Redesigning a minibinder against a DUF4325 protein

The surface covered by the binder consisted mostly of loops. A stretch of valine, glycine and tyrosine ran into a pair of serines at the start of a helix, with further contacts offered by a loop near the amino terminus and by a segment bearing lysine, leucine, threonine and tyrosine. This surface belonged to the target, a DUF4325 domain-containing protein from Burkholderiales.

Target sequence: MISIARDFSLSPAARYRKEGPNSGQRFREELLYPPLAAGQKVIVNLDGAVGYGSSFLEEAFGGLIRSGLTLDELESRLTIESKLATYKNRVWRYIRSAAALARPRG

Starting minibinder, 89 residues: SEEEDAQELVLYINSLKDKNGVPLKLTKDEVDAVFDIFEHLAYAGISTKEFLKSAKTFVKENAKAGEITRKNLHEQLVKFYFEFMKKNQ

Backbone model:
């Protein structure tokens, strides 16, 4: 289980590394993508941190699709936990939106 | 409602400038972060009206003093949230 508050930051913010130290890009690249790409099941808990913006969440989770993981892989490997159900729904909406934009070209 | 209180804080912050006259004008992500903070307050049963009142004073005074700027606004709001929660248990 990855806890954003415990393992990353109480104040996750911004999309890219160049915009700040607690960006969605950094979380994805350093904590989230490696175990998922290795085929591991990953639980991400969003509780305890506050101030999530759309750019952080979309880059961290929608960015998994852009990095080459498929929607099927994420649906089988990734679990989102939050006391606020709207965050779980938002994360999956970002993933599915990214997957829709990444439609196969061939 | 917590949504009305969040919107009021957004409008208030958007009316402020830092020490050097730079507008604090919130980005979309920062607006999201304010609404997220108020959602957490409501979930915890903490008065959003009391938070709003304290947050307005906090941002205004610290922006004038140079402690809050465009670059650290999000971080400062989150720190204030945690300190407010600590005092209100």

All structures and effects on binding were computed, not measured, and reflect a model's judgment of the interface.

The binder engaged the target through helices 2 and 4. Helix 2 ran from target Ser54 and Ser55, past the loop containing Val50 and Gly51, to Lys83 and Leu84. Helix 4 covered target Leu10, Ser11 and Ala13 and also reached Val50 and Gly51. Each step made one or two replacements in the current lead, meaning the best design up to that point.

Step 1, D32T, was predicted to destabilize the complex. In helix 2, binder Asp32 had rested against target Gly53 and hydrogen bonded to the backbone and side chain of Ser54. With threonine, the model could not place the binder reliably. Backbone NH groups at the start of a helix are good partners for a carboxylate, and a short, neutral side chain was probably a poor substitute.

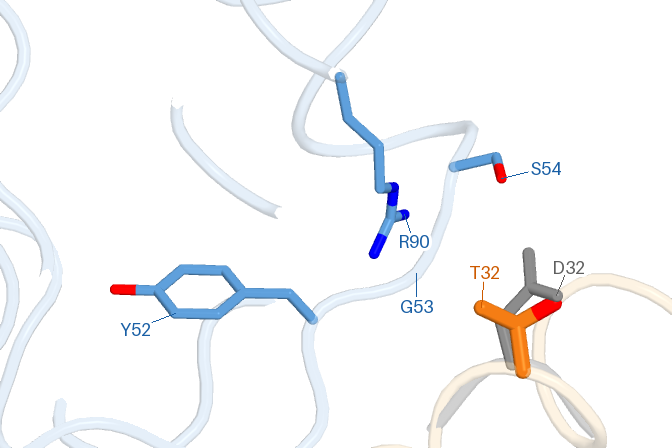
The D32T replacement, with the old side chain in gray, the new one in orange, and target Tyr52, Gly53, Ser54 and Arg90 in blue. Only one of the repeated predictions is pictured each time, with dashes for its possible hydrogen bonds; a bond that most other predictions lack is treated as absent in the text.

With A33I in step 2, predicted affinity fell. Binder Ala33, in helix 2, had lain against target Gly51, and the variant had no dependable binding position. Contact with glycine means a close approach to the main chain, so there may have been too little room for a branched isoleucine.

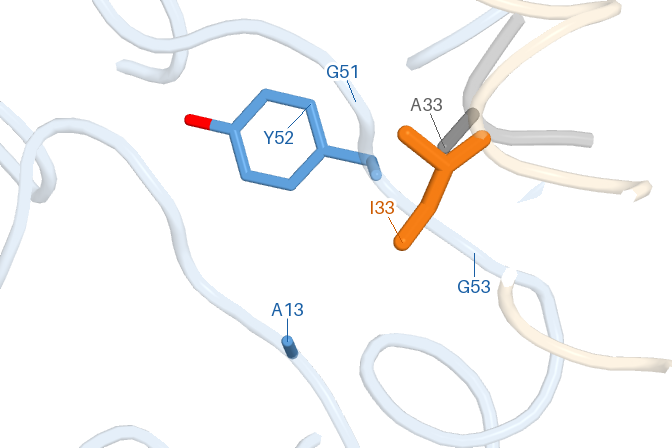
A33I beside target Ala13, Gly51, Tyr52 and Gly53.

Step 3 tried A33K+D36A, which the model judged far less likely to bind. Both helix 2 residues had touched target Gly51, and binder Asp36 had hydrogen bonded to the target's Gly51 and Tyr52 backbone and Tyr87 side chain. The variant's placement was uncertain. Lysine may have crowded the loop, and an alanine side chain cannot hydrogen bond, but their effects could not be separated.

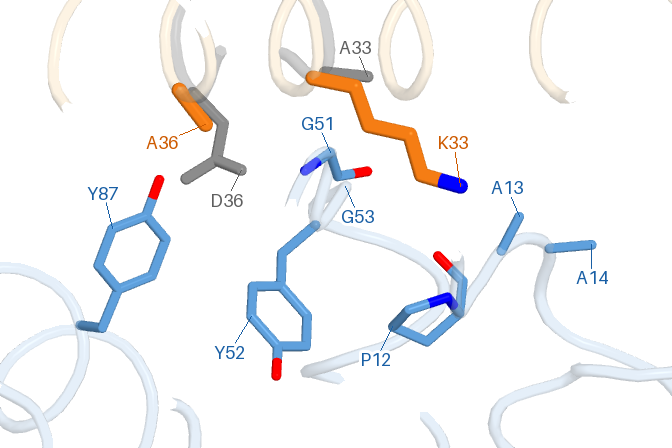
A33K+D36A laid onto the earlier design's pose, near target Ala13, Gly51, Tyr52 and Tyr87.

In step 4, I37E+V78P was expected to reduce affinity greatly. Binder Ile37 in helix 2 had only grazed target Val50 and Gly51, while binder Val78 in helix 4 had sat against target Ser11 and Val50. No trustworthy arrangement emerged. Proline may have disrupted helix 4, and glutamate would have brought a charge toward a nonpolar surface.

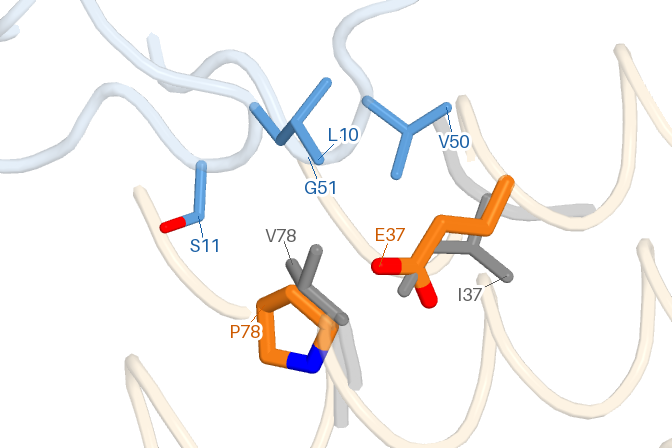
I37E+V78P superimposed on the earlier design's pose, with target Leu10, Ser11, Val50 and Gly51.

Step 5 introduced D32E+E39L, and predicted affinity rose sharply. In helix 2, binder Glu32 kept the hydrogen bonds to target Ser54, though it gave up the contact with Gly53. Binder Leu39 stayed against target Leu84 but lacked the hydrogen bond that glutamate had made to Thr86. The contacts alone did not explain the gain. The longer acid may have reached the serine more comfortably, or leucine may have better suited its nonpolar neighbor. Both replacements were carried forward in the current lead.

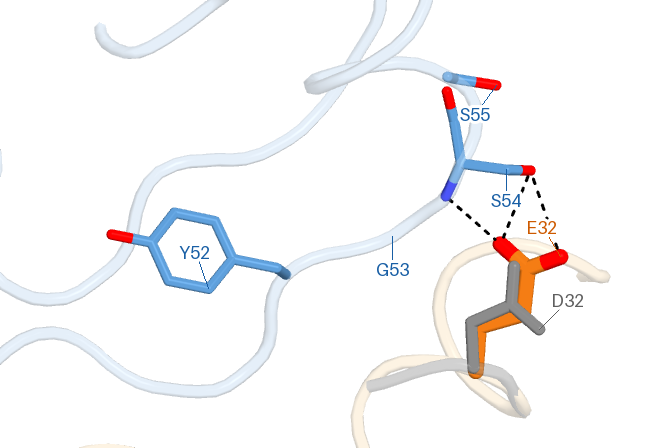
D32E with target Tyr52, Gly53, Ser54 and Ser55.

D29S+F82L, in step 6, was predicted to destabilize the complex severely. Binder Asp29 in helix 2 had hydrogen bonded to the backbone and side chain of target Ser55, and binder Phe82 in helix 4 had covered target Leu10 and Val50. The model was unsure where the variant sat. Loss of the carboxylate, reduced nonpolar coverage, or both could have been responsible.

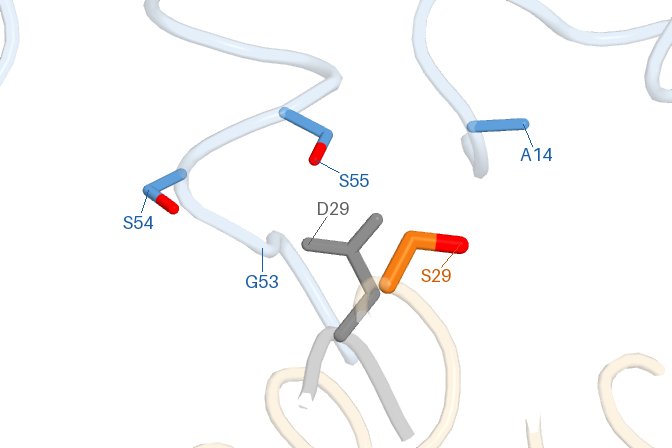
D29S near target Ala14, Gly53, Ser54 and Ser55.

Step 7, E32M+F82V, was expected to hurt binding badly, and it left the binder's position unresolved. Methionine has roughly the reach of glutamate but no carboxylate to take over the hydrogen bonds from binder Glu32 to target Ser54. Valine was probably also too small to span target Leu10 and Val50 as the phenylalanine ring had.

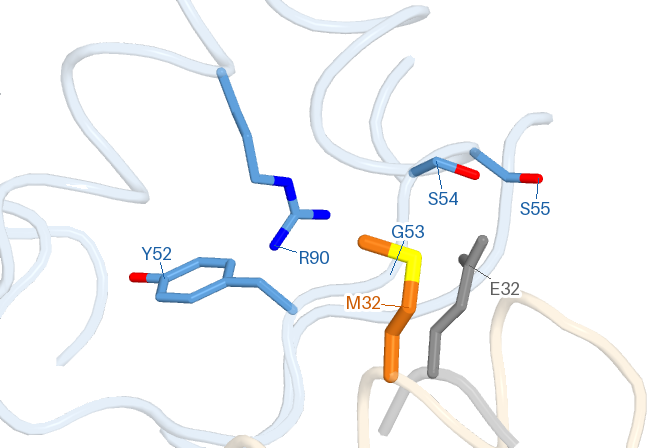
E32M alongside target Tyr52, Gly53, Ser54, Ser55 and Arg90.

After V78Y in step 8, the design was much less likely to bind, by the model. Binder Val78 had fitted against target Ser11 and Val50, whereas the tyrosine variant gave no convincing complex. Because this replacement stood alone, it suggested that the space between helix 4 and those target loops could not accept a large ring.

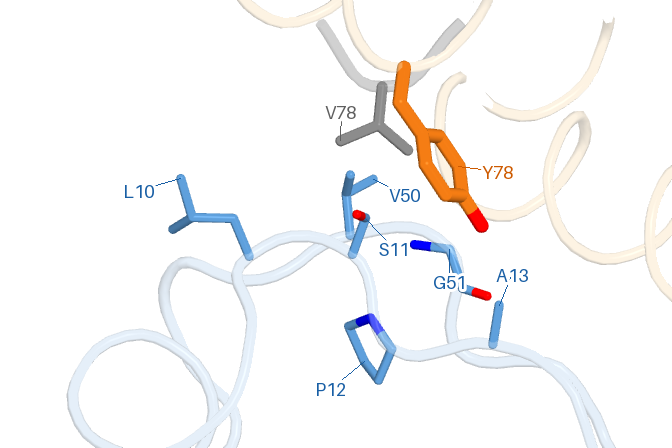
V78Y among target Leu10, Ser11, Pro12, Ala13, Val50 and Gly51.

Step 9 made E32A+F82I, and predicted affinity fell steeply. The variant could not be positioned with any assurance. Alanine removed the group that had hydrogen bonded to target Ser54, while isoleucine offered target Leu10 and Val50 a branched chain in place of a broad ring. Every aliphatic substitute for binder Phe82 had come with the loss of a helix 2 acid, so the ring's own contribution remained unknown.

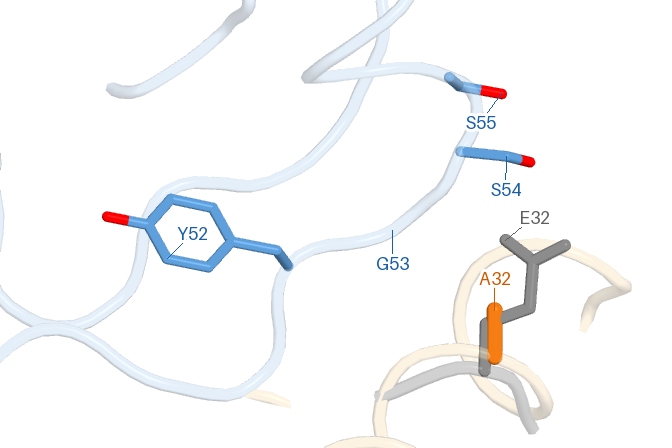
E32A next to target Tyr52, Gly53, Ser54 and Ser55.

In step 10, Y43D+H74E was predicted to destabilize the complex strongly. Binder Tyr43 in helix 2 had leaned on target Lys83 and Leu84. Binder His74 in helix 4 had touched target Ser11 and Ala13 and hydrogen bonded to the Gly51 backbone. No clear binding mode remained, perhaps because the acids lacked the rings' flat surfaces, or because glutamate cannot donate a hydrogen bond as histidine can.

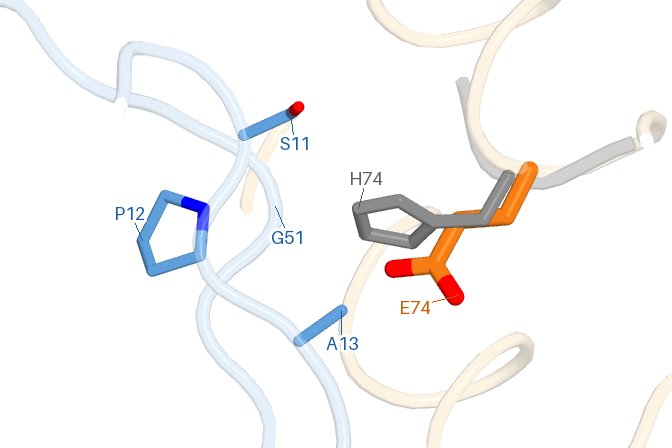
H74E laid onto the earlier design's pose, beside target Ser11, Pro12, Ala13 and Gly51.

The replacement in step 11, L39R, was expected to reduce affinity. Binder Leu39 had made nonpolar contact with target Leu84. Arginine lost that contact and placed its positive charge near target Arg90, so repulsion was a likely contributor.

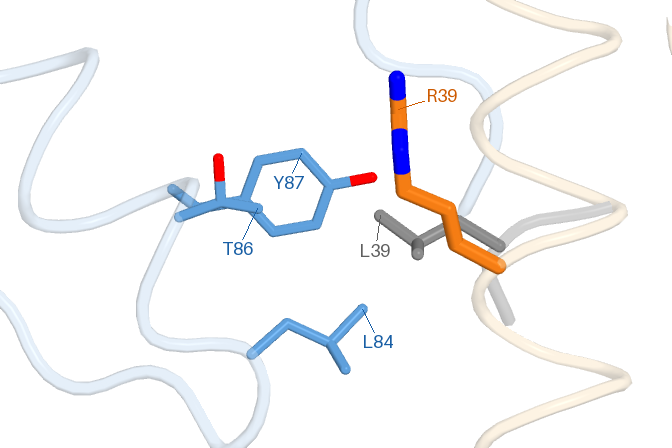
L39R with target Leu84, Thr86 and Tyr87.

Step 12, F35A+D36N, gave a design that the model rated more likely to bind. Position 35 in helix 2 made no lasting target contact before or after. Binder Asn36 kept the hydrogen bonds to the target's Gly51 backbone and Tyr87 side chain and lost the one to the Tyr52 backbone, but now nestled against both tyrosines as well as Gly51. Target Tyr87 also gained contact with binder Leu39 and lost it with binder His40. A neutral amide may have been easier to bury than a charge, although the helix-favoring alanine could also have helped. This variant became the current lead.

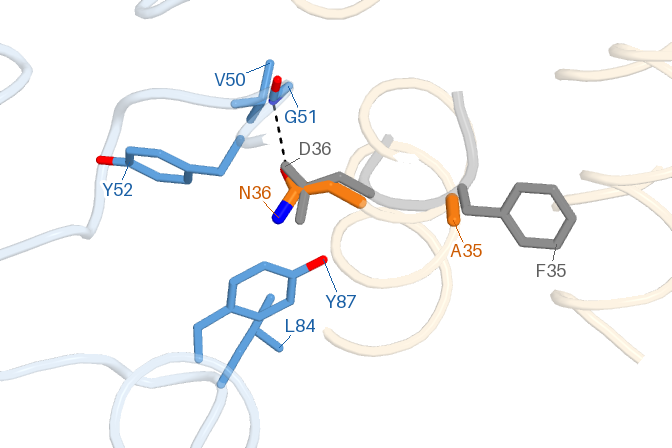
F35A+D36N with target Val50, Gly51, Tyr52, Leu84 and Tyr87.

With N36D+Y43E in step 13, predicted affinity fell a long way. Binder Asp36 regained the hydrogen bond to the target Tyr52 backbone but no longer lay snugly against that residue. Binder Glu43 reached target Leu84 but, unlike tyrosine, not Lys83, despite their opposite charges. Binder Ile37 and Leu39 also drew away from target Val50 and Tyr87, respectively, suggesting a looser fit along helix 2.

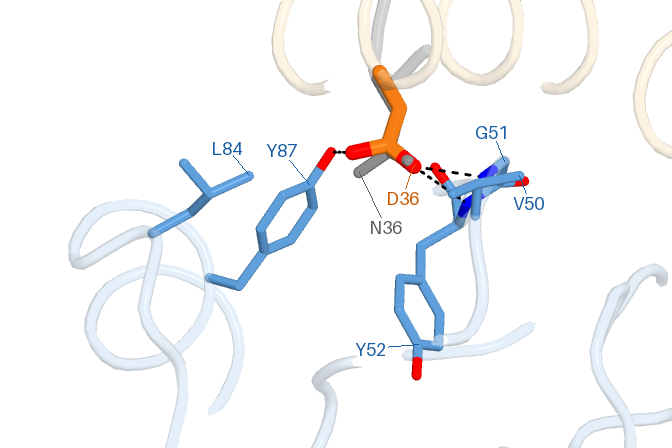
N36D among target Val50, Gly51, Tyr52, Leu84 and Tyr87.

Step 14, N36D+H40Q, was expected to hurt binding. Aspartate changed the contacts at position 36 as in step 13. One turn along helix 2, binder Gln40 kept histidine's contact with target Val50 but not with Leu84, and binder Ile37 again parted from target Val50. The two steps were consistent with a preference for asparagine at position 36, though neither isolated it.

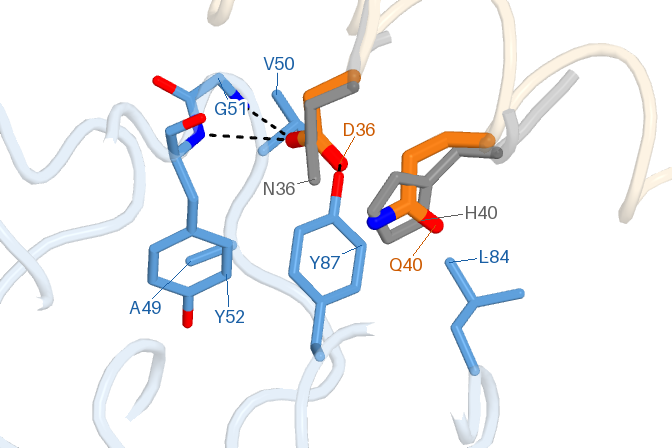
N36D+H40Q near target Val50, Gly51, Tyr52, Leu84 and Tyr87.

In step 15, H40V was expected to enhance affinity greatly. Binder His40 had touched target Val50 and Leu84, whereas valine touched only Val50. Glutamine had shown the same pattern, so the contacts did not account for the gain. A compact, wholly nonpolar side chain may simply have matched the target valine better than a polar one. The replacement joined the current lead.

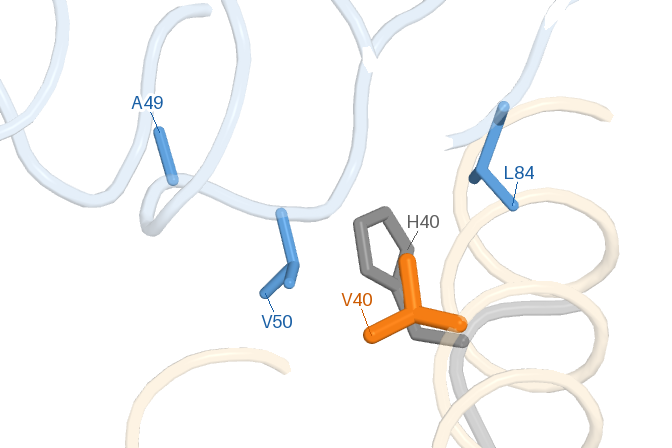
H40V beside target Ala49, Val50 and Leu84.

K28R, in step 16, left predicted affinity essentially unchanged. Binder Lys28 in helix 2 had only brushed target Ser54, and arginine made no persistent contact. Exchanging positive residues at the rim apparently mattered little, and the current lead kept its lysine.

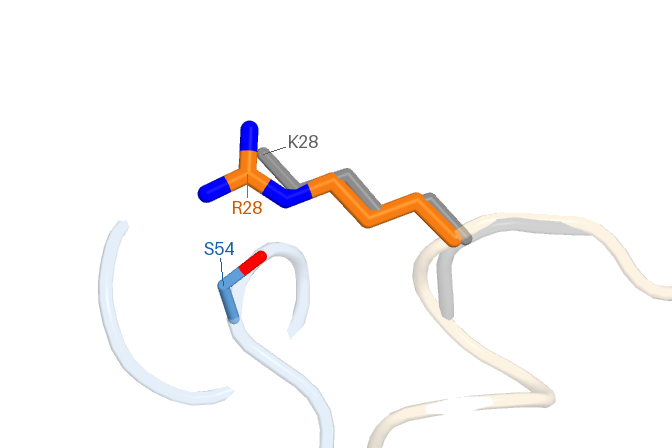
K28R with target Ser54.

Step 17 tried E32K+E75A, which was predicted to destabilize the complex greatly. Binder Glu32 had lain against target Ser54 and hydrogen bonded to it, while binder Glu75 in helix 4 had scarcely reached target Ser11. The model found no secure placement for the variant. Charge reversal near the positive end of a target helix seemed the likelier cause, but the alanine could not be excluded.

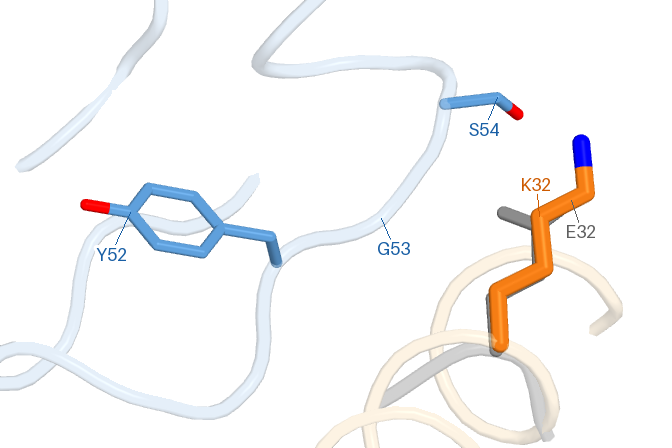
E32K overlaid on the earlier design's pose, near target Tyr52, Gly53 and Ser54.

In step 18, E32K+N36L made binding far less likely, by the model, and the geometry of the complex became doubtful. Lysine could not accept hydrogen bonds from target Ser54 as glutamate could. Leucine, though close to asparagine in size, lacked the amide that had bonded to target Gly51 and Tyr87. Either loss might have been enough.

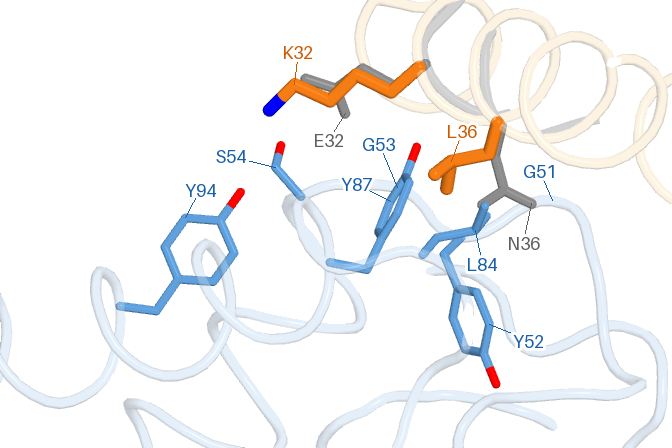
E32K+N36L laid onto the earlier design's pose, with target Gly51, Tyr52, Gly53, Ser54 and Tyr87.

The best design overall was the one from step 15. It carried D32E+F35A+D36N+E39L+H40V, had a confidently modelled interface, and was predicted to be far more likely to bind than the starting design.

Final sequence: SEEEDAQELVLYINSLKDKNGVPLKLTKDEVEAVANIFLVLAYAGISTKEFLKSAKTFVKENAKAGEITRKNLHEQLVKFYFEFMKKNQ

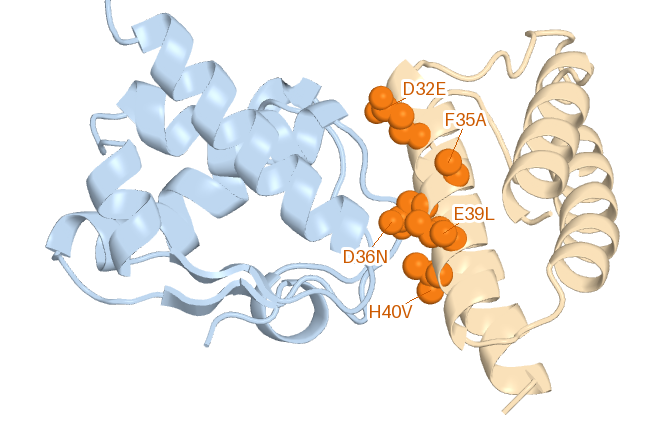
The whole final complex, with the target in pale blue, the binder in pale orange, and side chains that differ from the start as orange spheres.

Taken together, the predictions favored a binder that met the target's exposed backbone with polar groups and its nonpolar side chains with well-fitted nonpolar ones. Acids at binder positions 29 and 32 engaged target Ser55 and Ser54, with glutamate at 32 in the best design. Binder Asn36 hydrogen bonded to target Gly51 and Tyr87, and binder His74 to target Ser11 and Gly51. Target Val50 was surrounded by binder Ile37, Val40, Val78, Tyr81 and Phe82, while binder Leu39 and Tyr43 covered target Leu84. Valine at position 40 was the only predicted gain traced to a single replacement, since the others arrived in pairs.

The predictions argued against added bulk at binder positions 33 and 78, against giving up the acid at 32, and against a positive charge at 39 near target Arg90. With less certainty, because the replacements were paired, they also disfavored removing the acid at 29, the hydrogen-bonding group at 36 or the ring at 82, placing acids at 37, 43 or 74, and putting proline into helix 4.